# Fitting a nanobody to an acidic strand of PurS

An exposed β-strand lined with glutamates poses a mixed chemical problem. Its backbone offers hydrogen bonds only to a closely aligned partner, while its charged side chains are costly to pull out of water. The site here is such a strand, with aromatic residues and a helix nearby, on the bacterial protein PurS, a subunit of phosphoribosylformylglycinamidine synthase. All structures and binding changes described below are computed predictions, not experimental observations.

The target sequence: MANYFVKIFITYRKGVLDPQGIAVEKAAHSLGFEKVKNVKVGKYITMNIEADSPEEVKREIEEMAKKFLVNPVIEEYTYEVEEVKR

The starting nanobody: EVQLVESGGGLVQPGGSLRLSCAASGRIFVIAGMAWYRQAPGKGRELVAGIYDDGSTDYADSVKGRFTISRDNAKNTLYLQMNSLRPEDTAVYYCAAEYRFISSPRGFRESDMNYWGQGTLVTVSS

Co-folded model of the target and the binder:
């Protein structure tokens, strides 16, 4: 049994409308940042997972992504797993 | 921090074989994939073969059927078995590793690699 620190990055898929990104881009333009384009706003989630192996951690993350963390129709994700020592 | 150390390079005649090894140590991150790249004199660095944590592999067309990538997860060691070597395989061979898992179809892009070894020279000459 070991402790793992996980970082998950969730963004809209290519071609999917990003309302928060559009709002940020509009605000940037109105404040003089006229060259700002293609603003994307995503989710950044961190967690600790206790598991017997890195393979178990991967299964749990991918299950959570499938079940509730990520809408697979409109979002994609990446993640990193770090084994925590001490 | 991950350190990658390659070994097994050398001089070999055309048609010969070599086995490269790459030992990973000092691991902070669970490695999502590992790969071999090579750089011939005067050329850019190119992918030779990659292997993901689930064992799936990707090979450059120029080495398919001749090279085999494998990984020993227990020893954190990456291998490249090189058979039927040709003079054009002469290059410095680099071990590389990436730690980011992705939900999209995978590929081994040089810019996605987080750690690199120092390289081992393979010379294929008569």
């Amino acid at each position: 049994m070991a402790n793992y620190f996980v970082k998950i990055f969730i963004t809209y898929r290519k071609g999917v409308l990003d309302p928060q990104g559009i709002a940020v881009e509009k605000a940037a333009h109105s404040l003089g940042f006229e060259k700002v384009k293609n603003v994307k706003v995503g989710k950044y989630i961190t967690m600790n997972i206790e598991a017997d192996s890195p393979e178990e951690v991967k299964r749990e993350i991918e299950e959570m992504a499938k079940k509730f963390l990520v809408n697979p129709v409109i979002e994609e994700y990446t993640y990193e797993v770090e084994e925590v020592k001490r | 921090e991950v350190q990658l150390v390659e070994s097994g390079g050398g001089l070999v005649q055309p048609g010969g074989s070599l086995r490269l090894s790459c030992a990973a140590s000092g691991r902070i991150f669970v490695i999502a994939g590992m790969a071999w790249y090579r750089q011939a004199p005067g050329k850019g660095r190119e992918l030779v073969a990659g292997i993901y944590d689930d064992g799936s592999t990707d090979y450059a067309d120029s080495v398919k059927g001749r090279f085999t990538i494998s990984r020993d997860n227990a020893k954190n060691t990456l291998y490249l078995q090189m058979n039927s070597l040709r003079p054009e395989d002469t290059a410095v061979y680099y071990c590389a590793a990436e730690y980011r898992f992705i939900s999209s179809p995978r590929g081994f892009r040089e810019s996605d690699m987080n750690y690199w070894g120092q390289g081992t020279l393979v010379t294929v000459s008569s």

Residues are numbered sequentially along each chain, not by an antibody scheme. In the starting model, the nanobody's CDR3 loop follows the target strand from Glu76 to Glu80, CDR1 continues from Val81 to Glu83, and CDR2 reaches the helix at Lys58. Each variant makes one replacement in the current lead, the best design so far, and is compared with it.

## 1. What does I102R do in CDR3?

The binder's Ile102 rests against target Thr78. With arginine in its place, predicted binding is stronger, and this variant becomes the current lead. Arg102 touches the same threonine and forms no salt bridge, so the contacts alone do not explain the gain.

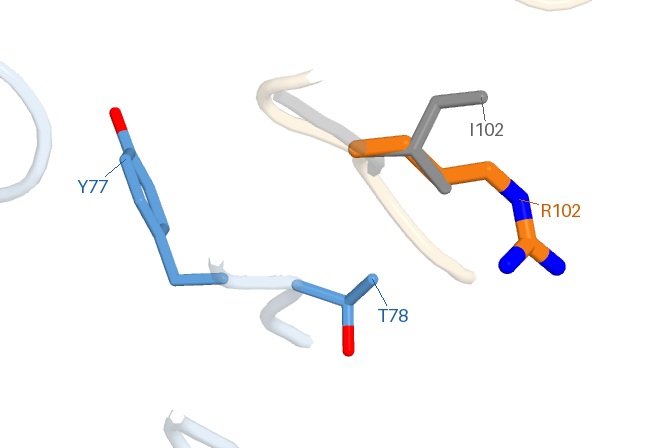
I102R beside target Tyr77 and Thr78, with the old side chain in gray, the new one in orange and target residues in blue. These views use one predicted model apiece and draw its polar contacts as dashes; a bond that most other predictions lack is treated as absent in the text.

## 2. How does the shorter R102S compare?

Serine now replaces the arginine lying against target Thr78. The prediction is essentially unchanged, and Arg102 stays. Ser102 only grazes target Tyr77 and Thr78, which suggests that neither a long side chain nor a positive charge is required here.

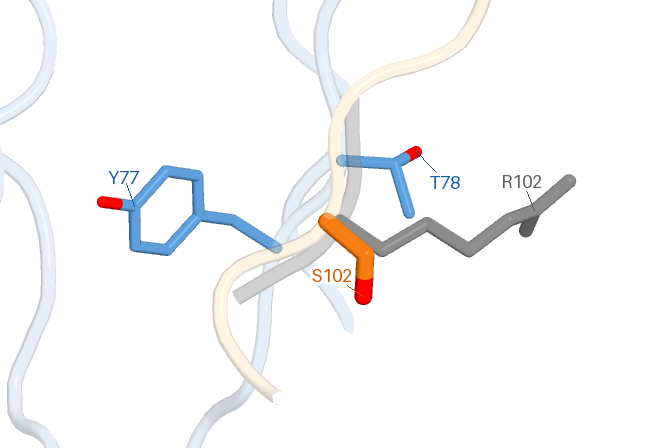
R102S next to target Tyr77 and Thr78.

## 3. Does the hydroxyl of F101Y matter?

Phe101 in CDR3 lies against target Lys58 and Tyr79, and its backbone hydrogen-bonds to that of Tyr79. Tyrosine comes out about level in the prediction, so phenylalanine is retained. Tyr101 preserves these contacts, while binder Ser104 gains a hydrogen bond to target Arg13. The shared ring probably does the work.

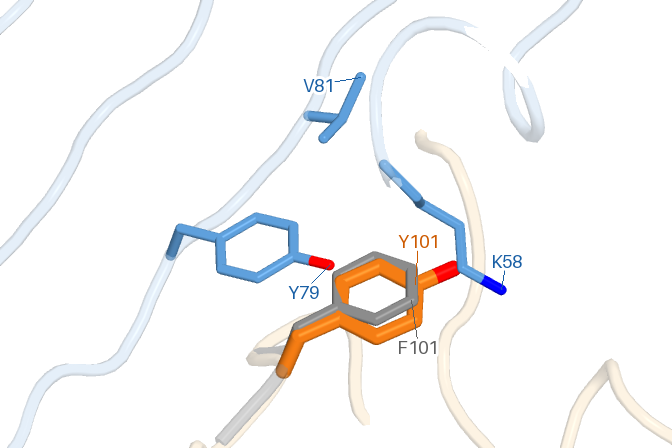
F101Y among target Lys58, Tyr79 and Val81.

## 4. What happens when Y99N swaps a ring for an amide?

Tyr99, also in CDR3, leans on target Glu80. Predicted binding is far weaker with asparagine, and the replacement is dropped. The variant cannot be placed reliably on the target, so its contacts are unknown. One possibility is that a small polar side chain lacks the nonpolar bulk this position needs.

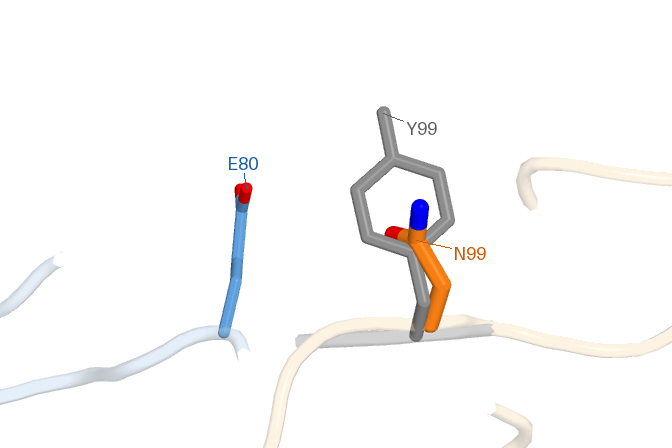
Y99N near target Glu80, with the variant overlaid on the earlier design's pose.

## 5. How does R102N fare?

Asparagine replaces binder Arg102, the neighbor of target Thr78. The variant comes out far behind in the prediction, and arginine remains. No dependable binding geometry emerges to explain why. Since serine is tolerated, lost length or charge is not a sufficient reason: small polar residues are not necessarily interchangeable.

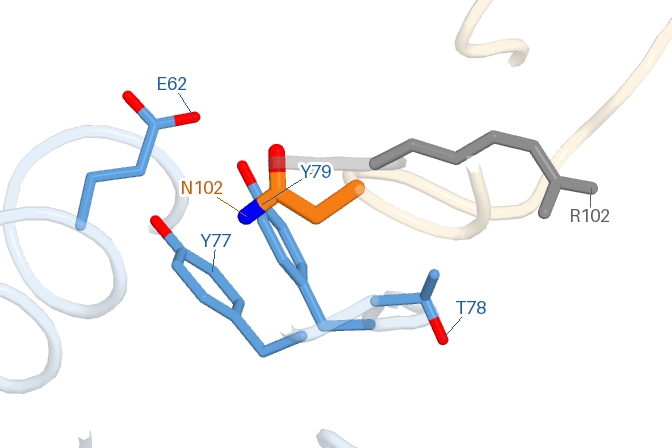
R102N overlaid on the earlier design's pose, with target Glu62, Tyr77, Thr78 and Tyr79.

## 6. What does the added bulk of V30F do?

In the current lead, Val30 of CDR1 touches target Pro54 and Val81 and makes a backbone hydrogen bond with the latter. Phenylalanine is computed to be unfavorable, so valine stays.

Phe30 contacts target Tyr4, Pro54 and Val81, but the backbone bond is gone. At target Glu82, binder Arg27 gains a salt bridge and binder Ile28 loses contact. The large ring may push the two backbones out of alignment.

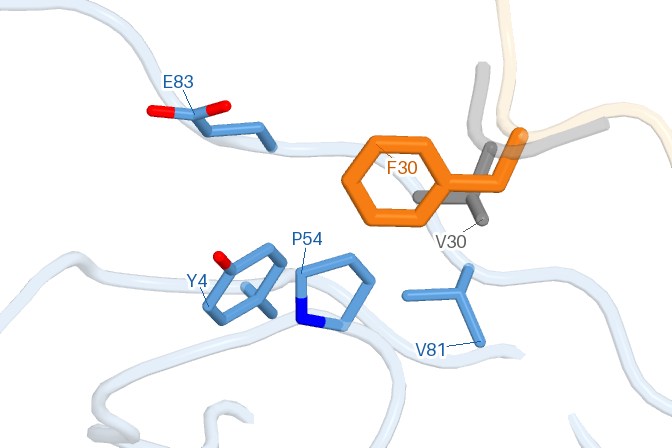
V30F amid target Tyr4, Pro54, Val81 and Glu83.

## 7. What if F101A leaves only a methyl group?

This replacement removes the binder ring that meets target Lys58 and Tyr79. The modelled interface deteriorates sharply, and Phe101 is kept. The alanine variant has no trustworthy bound arrangement. Given that tyrosine is tolerated, a broad ring spanning the target's helix and strand plausibly serves as an anchor.

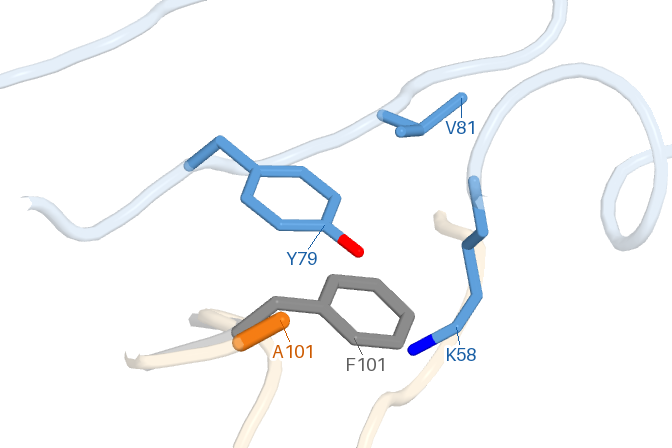
F101A with target Lys58, Tyr79 and Val81.

## 8. How does the interface respond to R100N?

Arg100 in CDR3 lies across target Phe9, Thr78 and Glu80, forming a salt bridge with the glutamate. Predicted binding is weaker with asparagine, and the current lead stands. Asn100 makes only a hydrogen bond to Glu80, and binder Ile28 loses its backbone bond to target Glu83. Giving up both reach and charge is the likely cost.

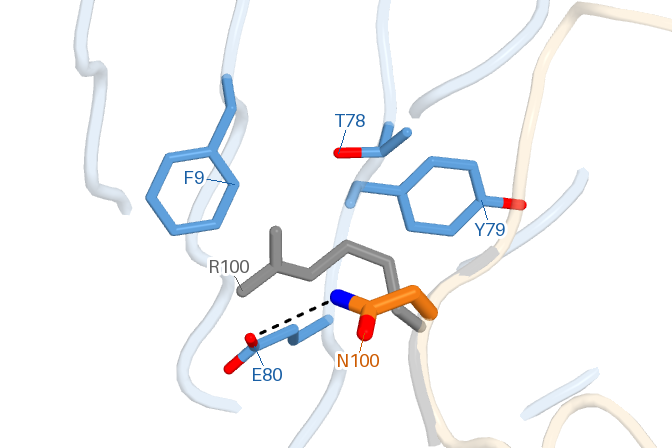
R100N facing target Phe9, Thr78, Tyr79 and Glu80.

## 9. Is R100H any different?

Histidine takes the place of the same arginine, which reaches target Phe9 and Thr78 and pairs with Glu80. It also comes out behind in the prediction and is set aside. His100 touches Glu80 and hydrogen-bonds to it, but misses the other two residues. Shorter and mostly uncharged at neutral pH, histidine seems to do only part of arginine's job.

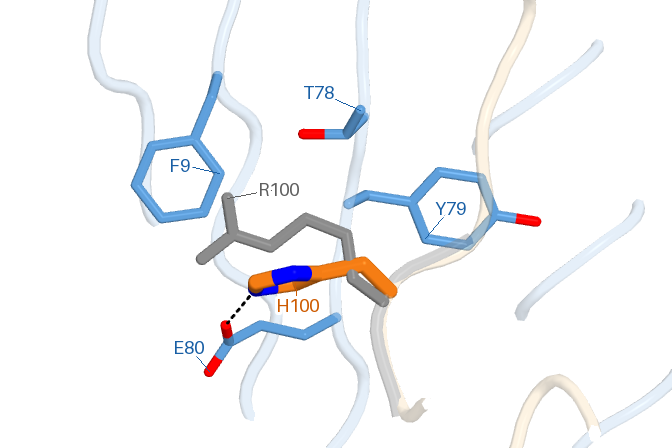
R100H beside target Phe9, Thr78, Tyr79 and Glu80.

## 10. What comes of the branched side chain in Y99I?

Isoleucine replaces the binder tyrosine that rests on target Glu80. The modelled interface improves, making Y99I + I102R the current lead.

Ile99 still meets Glu80. In CDR1, Arg27 gains a salt bridge to target Glu82, and Ile28 shifts its packing from target Glu82 to Glu83. Taken with the asparagine result, this suggests that position 99 needs nonpolar bulk but no ring, although the CDR1 changes may also contribute.

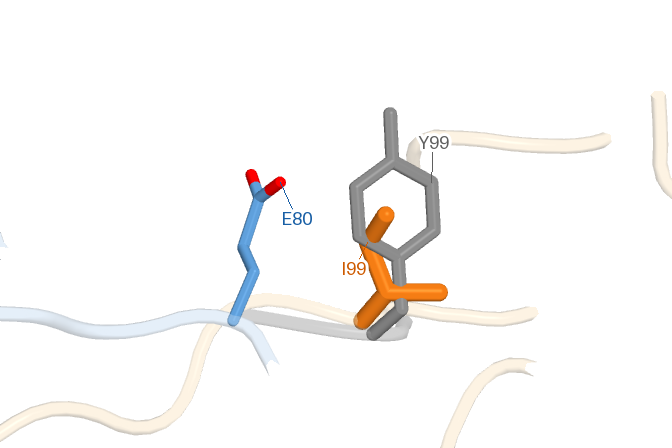
Y99I against target Glu80.

## 11. How does R100H behave beside Ile99?

In the updated binder, Arg100 touches target Phe9, Thr78, Tyr79 and Glu80, with a hydrogen bond to Thr78 and a salt bridge to Glu80. Histidine is again computed to be unfavorable, and arginine stays. His100 is left with contact and a hydrogen bond to Glu80 alone. Arginine's reach and charge appear useful with either neighbor at position 99.

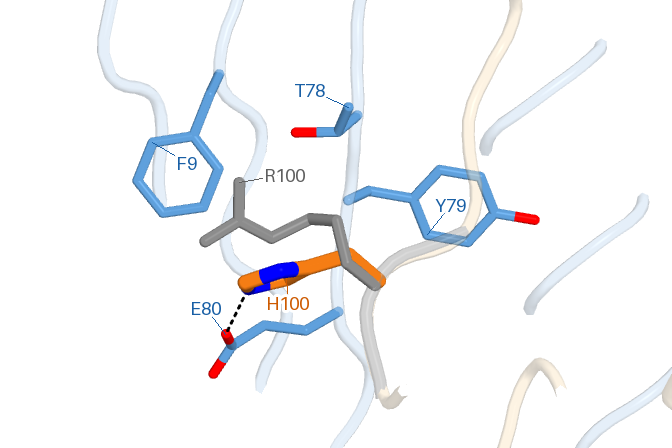
R100H in the Ile99 design, with target Phe9, Thr78, Tyr79 and Glu80.

## 12. What does the large ring of S104W change?

At this stage, Ser104 of CDR3 only brushes Arg13 in a target loop. Predicted binding is about the same with tryptophan, so serine is kept. Trp104 settles against target Glu76 and Thr78, showing that added contact need not bring a predicted gain.

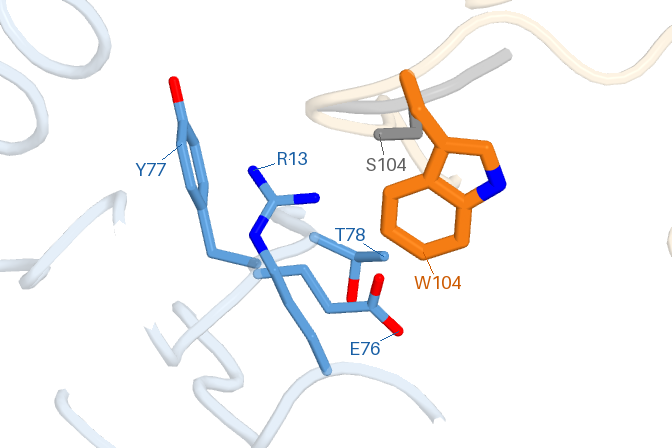
S104W near target Arg13, Glu76, Tyr77 and Thr78.

## 13. What is the effect of the polar replacement F101N?

Binder Phe101 presses against target Lys58 and Tyr79 while pairing with the Tyr79 backbone. Asparagine comes out far behind in the prediction and is not carried forward.

Asn101 keeps both interactions with Tyr79 and trades the packing against Lys58 for a hydrogen bond. Elsewhere, binder Ile28 stops packing against target Glu83, and binder Arg100 loses its hydrogen bond to target Thr78. A new polar bond apparently cannot make up for the aromatic surface, in line with the alanine and tyrosine results.

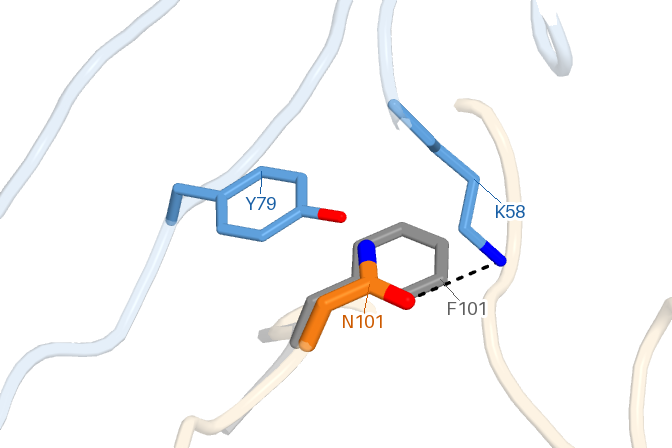
F101N with target Lys58 and Tyr79.

## 14. Where does R100Y land?

Tyrosine replaces the binder arginine that spans target Phe9, Thr78, Tyr79 and Glu80. The modelled interface deteriorates, leaving Arg100 in place. Like histidine, Tyr100 touches and hydrogen-bonds to Glu80 only. Size alone seems insufficient where a flexible chain with a charged tip can engage the whole patch.

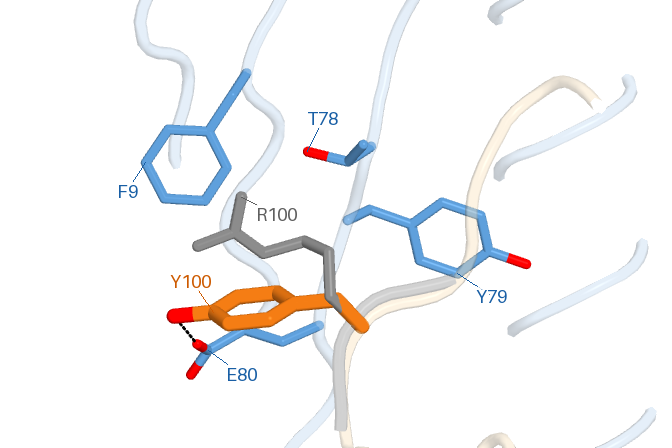
R100Y opposite target Phe9, Thr78, Tyr79 and Glu80.

## 15. What happens along the strand with S103F?

Ser103 in CDR3 sits against target Tyr77, with a backbone-to-backbone hydrogen bond and a further bond to that residue's main chain. Predicted binding is weaker with phenylalanine, so serine stays. The nanobody shifts on the target, and Phe103 scarcely reaches Tyr77, with the hydrogen bonds gone. Serine's small size and hydroxyl probably suit this close approach.

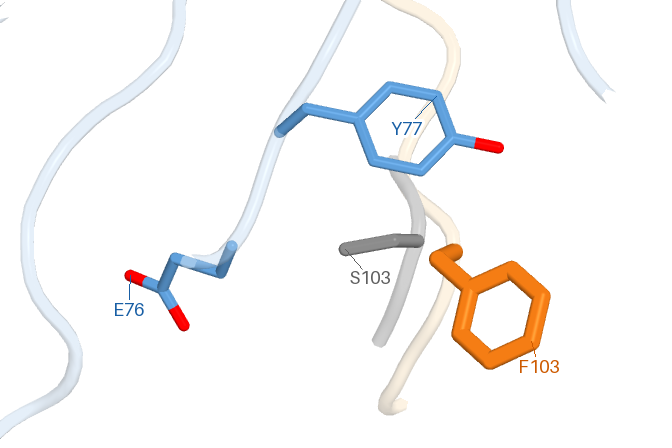
S103F alongside target Glu76 and Tyr77.

## 16. How does S104I compare?

Isoleucine replaces binder Ser104, which makes only glancing contact with target Arg13. This variant comes out ahead in the prediction, and the current lead becomes Y99I + I102R + S104I. Ile104 rests against target Glu76. Tryptophan reaches that residue too without a gain, so the benefit may lie in how a compact, branched side chain fits or steadies the loop.

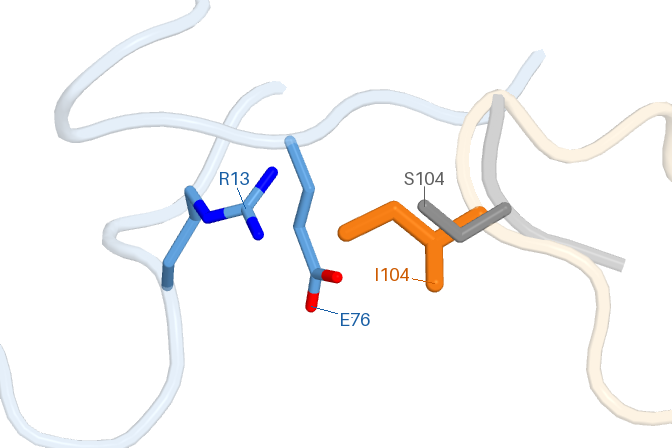
S104I near target Arg13 and Glu76.

## 17. Does F29Y alter the fit of CDR1?

The binder's Phe29 lies against target Glu82. Adding a hydroxyl is computed to be roughly neutral, and phenylalanine remains. Tyr29 makes the same contact, suggesting that either ring serves here.

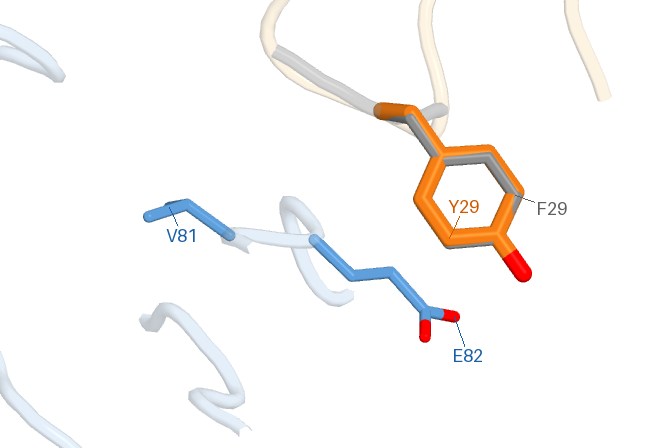
F29Y beside target Val81 and Glu82.

## 18. What does the extra carbon of V30I do?

Binder Val30 touches target Pro54 and Val81 and bonds to the Val81 backbone. The modelled interface holds about steady with isoleucine, so the current lead is unchanged. Ile30 retains all these interactions, including the backbone bond that phenylalanine loses. There appears to be room for a modest increase in size.

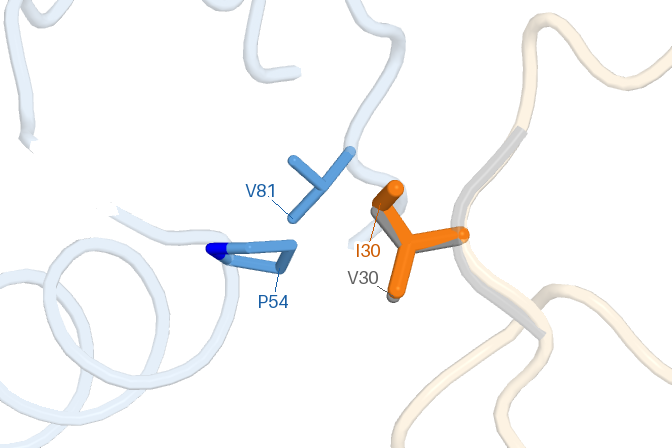
V30I next to target Pro54 and Val81.

## The resulting design and what PurS asks of a binder

The best design overall is Y99I + I102R + S104I. Its predicted binding is far stronger than that of the starting nanobody, and its interface is modelled with confidence.

Its sequence: EVQLVESGGGLVQPGGSLRLSCAASGRIFVIAGMAWYRQAPGKGRELVAGIYDDGSTDYADSVKGRFTISRDNAKNTLYLQMNSLRPEDTAVYYCAAEIRFRSIPRGFRESDMNYWGQGTLVTVSS

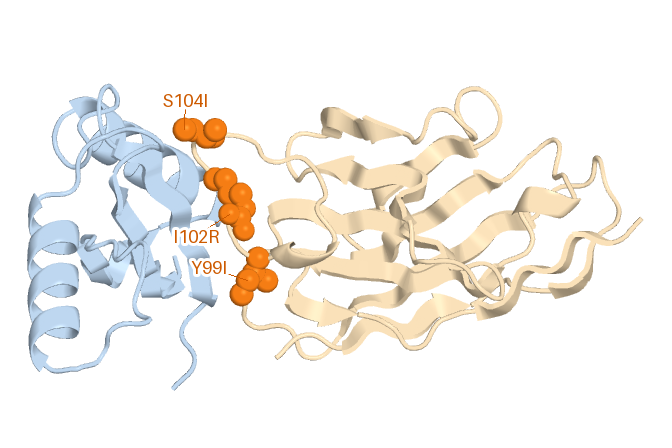
The whole final complex, with the target in pale blue, the binder in pale orange and the side chains that differ from the start as orange spheres.

The predictions favor a binder that follows the target strand closely, with backbone hydrogen bonds from binder positions 103, 101, 30 and 28 to target Tyr77, Tyr79, Val81 and Glu83, respectively. Within that frame, they favor an aromatic ring at 101, against target Lys58 and Tyr79, and arginine at 100, reaching target Phe9 and Thr78 while pairing with Glu80. Binder Asp53 also forms a salt bridge with target Lys58, though no variant tests it.

Despite the site's acidity, nonpolar side chains do well beside its glutamates, perhaps by lying along their carbon stems. Isoleucine is the preferred residue among those tried at binder positions 99 and 104, and either phenylalanine or tyrosine suits 29. Position 30 takes valine or isoleucine, 102 takes arginine or serine, and 103 prefers serine to phenylalanine.

The predictions argue against bulky rings at 30 and 103, where they cost backbone pairing, against losing the ring at 101 or the arginine at 100, and against asparagine anywhere from 99 through 102.